# Designing a minibinder for a Bacteroidota VOC family protein

The target is a VOC family protein from Bacteroidota.

Target sequence: MSTRLLPTLSVRRGKEAVDFYKKAFNAFEIMMVADPEGNIVAELAIDEVHFIVADEAPDYGNYSPESLSGTTIRMGLEVDDPDGVAAQAVASGAQEVYPVADQSYGYRLGCIEDPFGHRWEIFKKLQ

Starting binder sequence: SKIYKVTVNVEDEDGIYEITMHLKTDAEDEDEVFEEAKEQIKERAGLFGLSEDIKMTAVNVSEGLVFR

Backbone model:
């Protein structure tokens, strides 16, 4: 038995966010639950990595970056082609926080901020 | 295998929720696709805070290439 981590990214405009991650990261939408008002919880996969996207629920203390004017977590995404992945994310609506470049600590790494305020460090190991 | 977009309604005390599942399967019959989708939804039910005994009503099955 092994431990796995399954993050839930709180957003505003959950359905739009799911569409963004599908476009930006080629995420596969496994399952989406929607209430009658259109609020969603969705499970997505980028290859074998799973995460949840959910409309924020302030009544339960679950706030989006848009509500907080910031974020408390950065999502590290290790990929074969960080240049290509970051470029696709920006073409899909993300903003470049800093460009993909070789860093002194042995990674090729950049950072984008998605339209919902979550930040993604996109990287590979230099070898 | 093919990817199907399966839509179901789920009812509880507070209302009707819509579930969409994207299912990769070798099933070719829509009834088999629905049954496999229901099994997968039940398997994930706890993750989404749903009862394992949820009542599911099939709404739609379509072969989906729409989500890229």
């Amino acid at each position: 038995m092994s431990t796995r981590l399954l993050p839930t990214l709180s957003v505003r405009r959950g359905k739009e966010a799911v569409d963004f991650y599908k476009k930006a990261f080629n995420a596969f939408e496994i399952m989406m639950v929607a209430d009658p008002e259109g609020n969603i919880v969705a499970e997505l996969a980028i290859d074998e990595v799973h995460f949840i996207v959910a409309d924020e629920a302030p009544d339960y203390g679950n706030y989006s970056p848009e509500s907080l004017s910031g974020t408390t977590i950065r999502m590290g995404l290790e990929v074969d082609d960080p240049d290509g992945v970051a470029a696709q994310a920006v073409a899909s609506g993300a903003q470049e926080v800093y460009p993909v470049a070789d860093q002194s600590y042995g990674y090729r790494l950049g950072c984008i901020e998605d339209p919902f305020g979550h930040r993604w460090e996109i990287f590979k190991k230099l070898q | 295998s093919k990817i199907y977009k399966v839509t179901v309604n789920v009812e509880d005390e507070d209302g009707i929720y819509e579930i969409t599942m994207h299912l990769k399967t070798d099933a070719e019959d829509e009834d088999e696709v629905f049954e496999e989708a229901k099994e997968q939804i039940k398997e994930r039910a706890g993750l989404f805070g749903l009862s394992e005994d949820i009542k599911m009503t099939a709404v739609n099955v379509s072969e989906g290439l729409v989500f890229r």

All structures and binding effects described here are predicted by computation, and none has been measured.

## Round 1: I16->L, R44->H and F48->W

How is the binder carrying I16->L, R44->H and F48->W predicted to bind compared with the starting design, our first parent sequence?

Result: It is predicted to bind far more weakly, and the parent sequence stays. The variant has no reliable modelled position on the target. In the parent, binder I16 only grazes target P36, but the two helix residues are well connected. Binder R44 rests on target M31 and forms a salt bridge with E43, while binder F48 lies against target M31, V33, V41, A42 and E43. A shorter, mostly neutral histidine could lose the salt bridge, and tryptophan could crowd the patch, but these effects cannot be separated here.

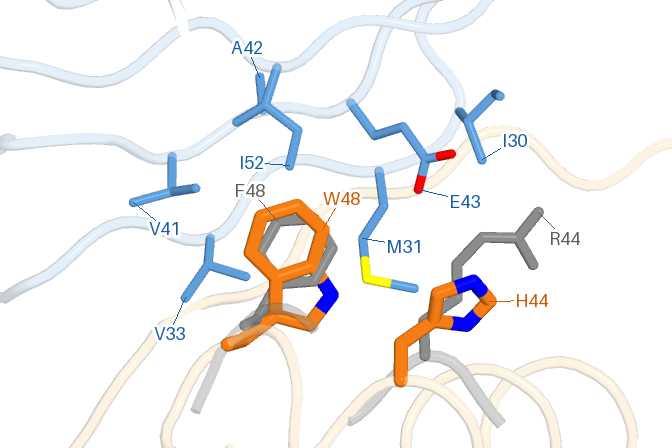
F48->W and R44->H near target M31, V33, V41 and E43, with old side chains gray, new ones orange and target residues blue. The close-ups each come from a single predicted structure, whose polar contacts are dashed; the description keeps to bonds found in a majority of the models.

## Round 2: R68->K

Will R68->K let the binder engage the target more strongly in the prediction?

Result: No, predicted binding is about as strong, so the parent sequence is kept. At the binder's tail, R68 just brushes target N26, and lysine makes no lasting contact. The positive charge remains, and so faint a touch probably contributes little.

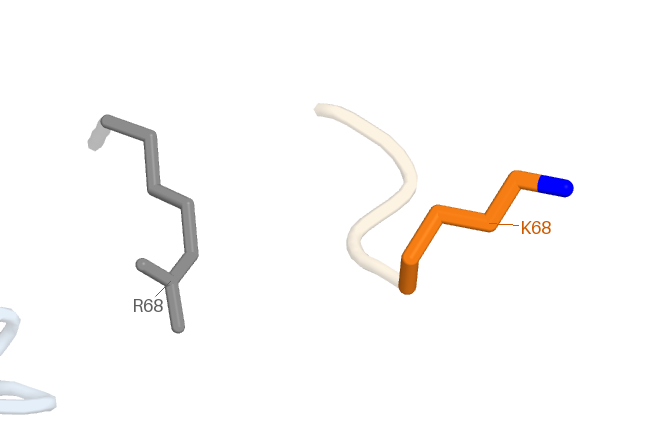
R68->K, with the old binder laid onto the new pose and no target residue near enough to draw.

## Round 3: K24->Q

What is the predicted verdict on K24->Q: tighter, looser or the same binding?

Result: About the same in the model, and the mutation is left behind. Binder K24, on strand 2, leans on target F28, whereas glutamine does not. Elsewhere, binder Y17 gains contact with target V33. Either the lysine contact matters little or the gain offsets it.

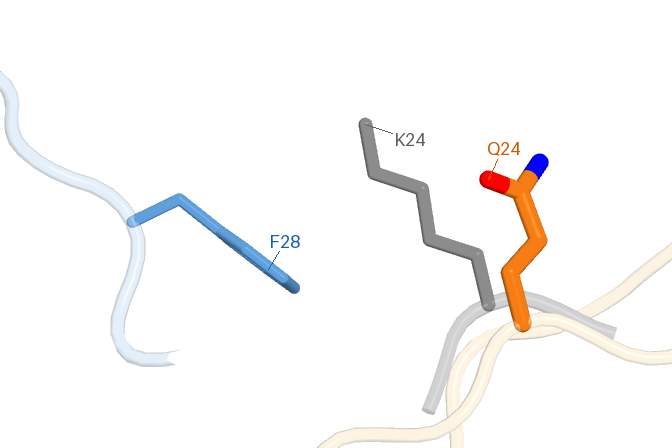
K24->Q beside target F28.

## Round 4: I3->L, R44->L and R68->K

How does predicted binding with I3->L, R44->L and R68->K compare with that of the parent sequence?

Result: It is predicted to be far weaker, and none of the mutations is kept. The model cannot place this variant with confidence. R68->K is harmless alone, which points toward the other changes. In the parent, binder I3 on strand 1 touches target F28, and binder R44 pairs with target E43, as leucine cannot. R44 is also replaced in round 1, making it a suspect, though neither round isolates it.

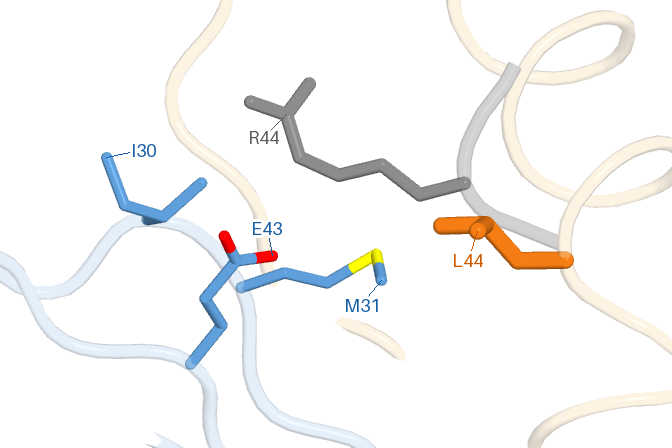
R44->L near target I30, M31 and E43.

## Round 5: L47->K

Is L47->K expected to strengthen the binder's hold on the target?

Result: No, the expected hold is about the same, and the parent sequence stands. L47, on the binder's helix, touches target L6. Lysine keeps that contact and also reaches target I52. Its long hydrocarbon stem can probably stand in for leucine while its charged tip stays in water.

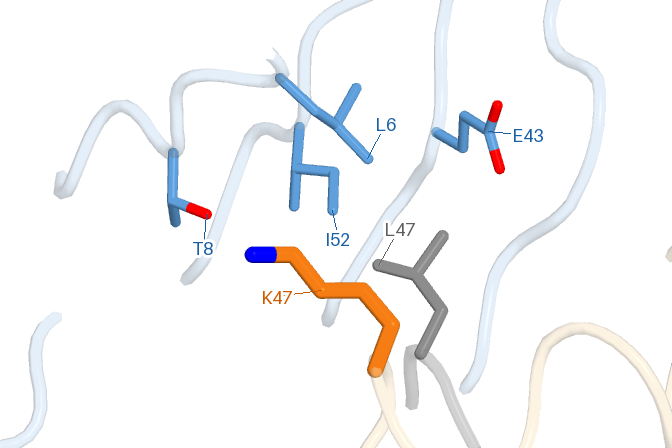
L47->K near target L6, T8, E43 and I52.

## Round 6: T20->H

Is predicted binding tighter, looser or unchanged with T20->H?

Result: Looser, by prediction, so T20 stays. Both threonine and histidine form a backbone hydrogen bond from binder strand 2 to target M32, so the contacts do not explain the loss. Threonine branches at its beta carbon, a shape that favors strands, and histidine may support this strand less well.

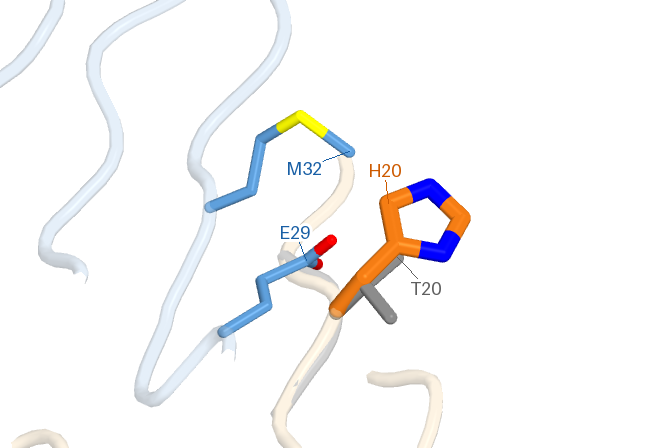
T20->H near target E29 and M32.

## Round 7: F48->I

How is the F48->I variant predicted to bind relative to the parent sequence?

Result: It is predicted to bind more weakly and is set aside. Isoleucine keeps the contacts of binder F48 with target M31, V33 and V41 but misses A42 and E43. Binder I41 also loses touch with target M31. The flat phenyl ring seems to cover this largely hydrophobic patch better than a smaller, branched side chain.

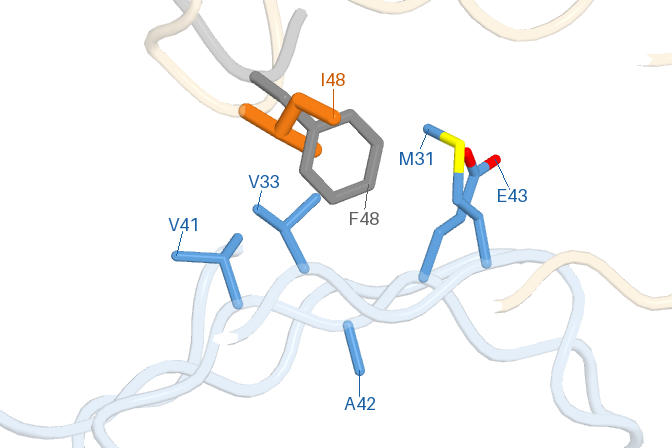
F48->I near target M31, V33, V41, A42 and E43.

## Round 8: I19->V

Will I19->V give stronger modelled binding?

Result: Yes, modelled binding is stronger, and this variant becomes the parent sequence. On binder strand 2, valine touches target M31 and V33 just as isoleucine does. The difference lies around it, where binder Y17 and L50 both gain contact with target V33. Valine is one carbon smaller but still hydrophobic and beta-branched, so it may let its neighbors settle closer.

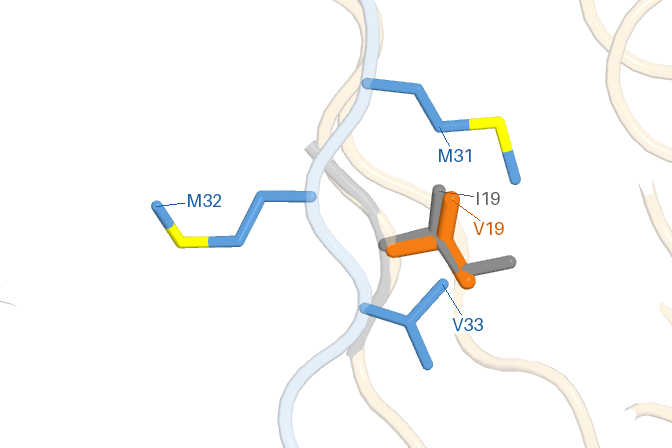
I19->V near target M31, M32 and V33.

## Round 9: T20->I

What is the computed verdict on T20->I: tighter, looser or the same?

Result: Computed binding is about the same, and the parent sequence is retained. The backbone hydrogen bond to target M32 survives, although binder L50 loses contact with target V33. Isoleucine shares threonine's beta branch and histidine does not, which suggests that shape matters more here than the hydroxyl group.

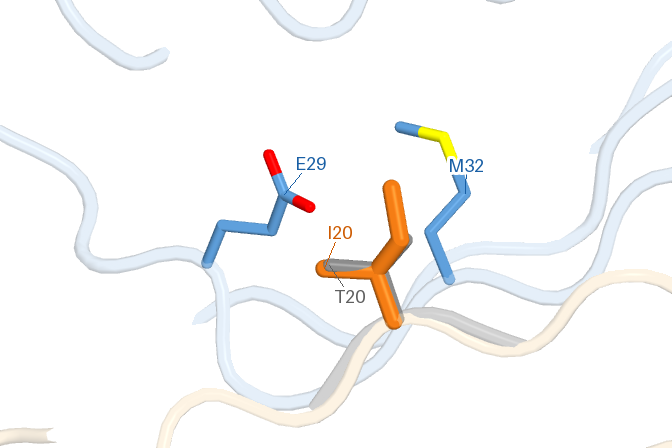
T20->I near target E29 and M32.

## Round 10: I54->M

How does the I54->M variant compare with the parent sequence in predicted binding?

Result: It is predicted to bind more tightly, and M54 is carried forward. Position 54 lies in a binder loop, and neither side chain makes steady contact with the target, so contacts offer no explanation. Flexible methionine might fit the binder's own fold better, but that is a guess.

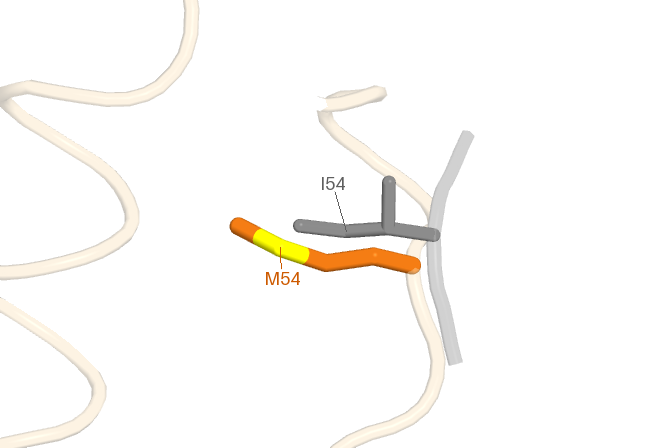
I54->M, with no target residue close enough to draw.

## Round 11: H22->N, K24->P and F67->D

Will H22->N, K24->P and F67->D together let the binder engage the target more strongly in the model?

Result: Yes, predicted binding is stronger, and all three enter the parent sequence. Like histidine, binder N22 touches target F28 and hydrogen-bonds to the backbones of E29 and I30, though it no longer packs against E29. Binder K24 has by now no steady target contact, and neither do P24, F67 or D67. Elsewhere, binder R68 gains target F28, while binder F48 loses target E43. Proline might stiffen the strand's end and aspartate might suit the tail, but no single mutation can take the credit.

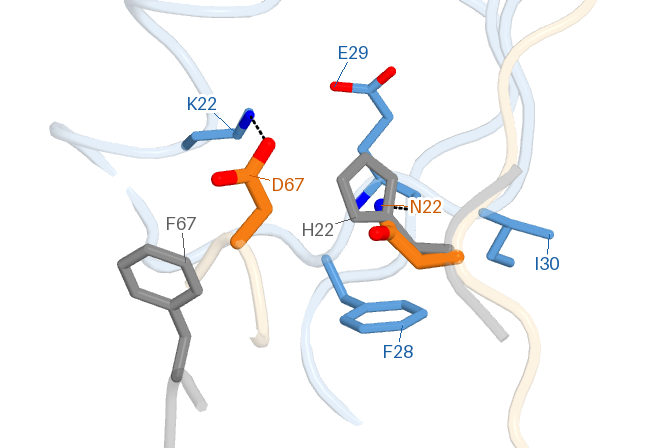
H22->N and F67->D, shown with target K22, F28, E29 and I30.

## Round 12: L50->N

Does the prediction for L50->N come out tighter, looser or the same?

Result: Binding is predicted to be looser, so L50 remains. This binder loop leucine rests on target V33, whereas small, polar asparagine makes no steady contact. Lost hydrophobic cover is a plausible cause. However, the same contact disappears at no clear cost in round 9, so leucine may also support the loop itself.

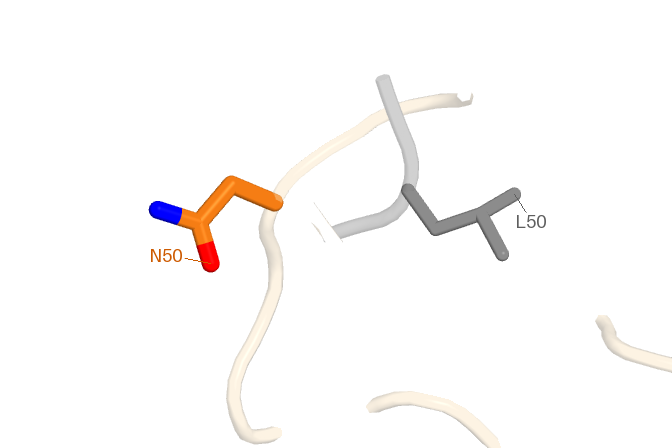
L50->N, with the old binder laid onto the new pose and no target residue within drawing range.

## Round 13: T20->I

How is T20->I predicted to affect binding in the current parent sequence?

Result: Predicted binding is again about the same, and T20 is kept. The backbone bond to target M32 persists. Binder F48 regains target E43 and binder R68 loses target F28, reversing the shifts of round 11. Those contacts therefore seem unlikely to account for that round's gain.

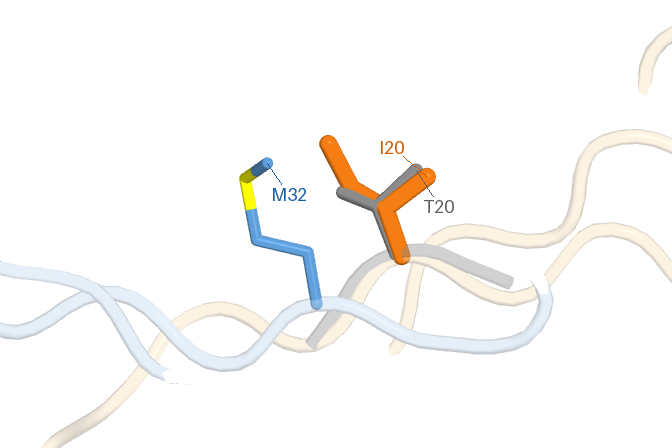
T20->I beside target M32.

## Round 14: I16->Y, V19->Q and D67->E

Are I16->Y, V19->Q and D67->E expected to make the binder hold the target more strongly?

Result: No, expected binding is far weaker, and the parent sequence stays. Binder I16 skims target A34, D35 and P36, while tyrosine skims only P36. Binder position 67 stays out of contact. Binder Q19 keeps target V33 but loses M31. A polar amide between these hydrophobic residues is the likeliest cause, although it is not tested alone.

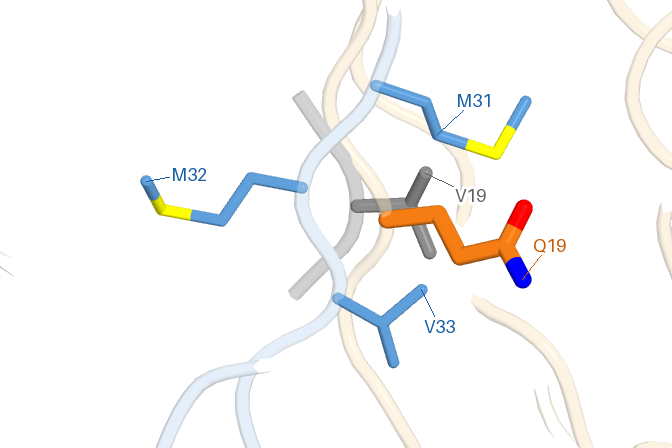
V19->Q near target M31, M32 and V33.

## Round 15: V19->F

What is the modelled verdict on V19->F: tighter, looser or the same binding?

Result: Far looser in the model, so V19 is retained. Phenylalanine still touches target M31 and V33, but its neighbors suffer. Binder Y17 loses target A34, binder F48 loses target A42, and binder L50 loses target V33. The ring probably wedges the surfaces apart. Predictions rank valine above isoleucine and far above phenylalanine, suggesting that space here is tight.

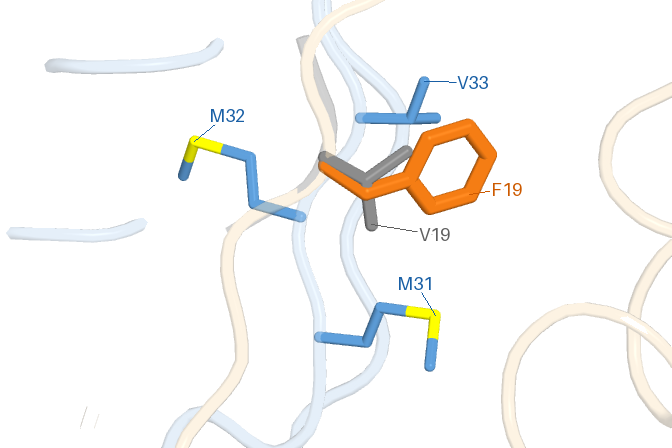
V19->F near target M31, M32 and V33.

## Round 16: D67->Y

How is the D67->Y variant predicted to bind compared with the parent sequence?

Result: It is predicted to bind about as well, and D67 stays. Neither residue makes lasting contact with the target from the binder's tail. Since an aromatic ring serves as well as an acid, F67->D is probably not the main source of the gain in round 11.

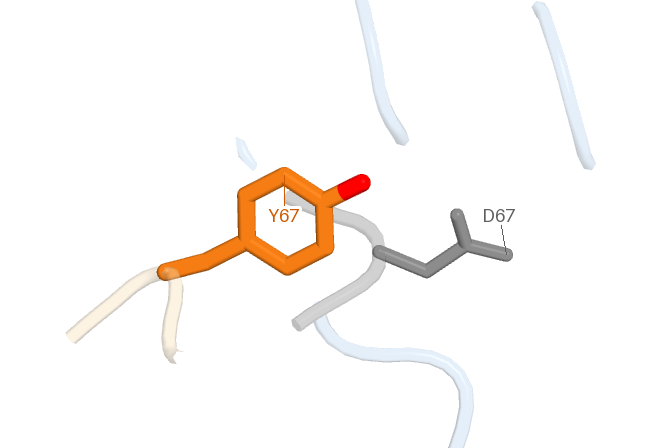
D67->Y, with the old binder laid onto the new pose and no target residue close enough to show.

## Round 17: F48->W

Will F48->W on its own strengthen predicted binding?

Result: No, predicted binding is weaker, and F48 is kept. Tryptophan touches target M31, V33 and V41 but loses A42. Binder L47 also loses target L6, and binder L50 loses target V33. The larger ring appears to displace its neighbors. Smaller isoleucine is also predicted to do worse, so phenylalanine seems the best fit of the three.

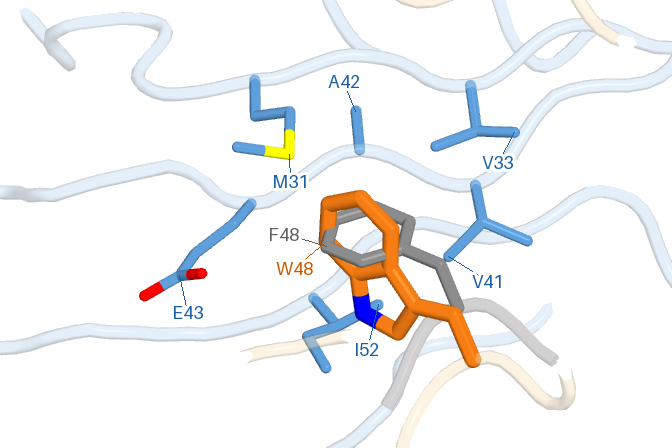
F48->W near target M31, V33, V41, A42, E43 and I52.

## The final design

The best design is the parent sequence established in round 11, carrying I19->V, H22->N, K24->P, I54->M and F67->D. It is predicted to bind far better than the starting design, and its interface is modelled with confidence.

Final binder sequence: SKIYKVTVNVEDEDGIYEVTMNLPTDAEDEDEVFEEAKEQIKERAGLFGLSEDMKMTAVNVSEGLVDR

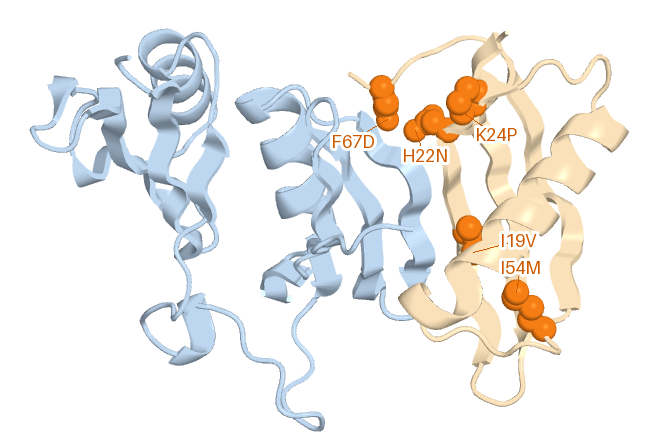
The whole final complex, with the target pale blue, the binder pale orange and side chains that differ from the start as orange spheres.

## What this target wants from a binder

The predictions favor a binder strand paired with the target strand that runs from F28 to D35. Binder E18, T20 and N22 make backbone hydrogen bonds with target A34, M32 and I30, respectively. At binder position 20, beta-branched threonine or isoleucine is preferred to histidine.

Beside this pairing, the predictions favor closely fitted hydrophobic side chains over target M31 and V33. Binder position 19 does best with small valine, and position 48 with phenylalanine, which also reaches target V41 and A42. Binder M21 and I41 add cover on target M31, while binder Y17 and L50 do so on target V33. Binder R44 supplies the salt bridge to target E43 and looks worth keeping, though it is never changed alone.

The edges appear more forgiving. Binder position 47 accepts leucine or lysine against target L6 and I52, and the tail tolerates the single substitutions tried. Binder I3, N22 and R68 touch target F28. Away from the interface, methionine is favored over isoleucine at binder position 54.

The predictions argue against a bulky ring, and probably a polar group, at binder position 19, against isoleucine or tryptophan at 48, and against asparagine at 50. At the center of this interface, they favor side chains that fill their space and leave their neighbors room to reach the target.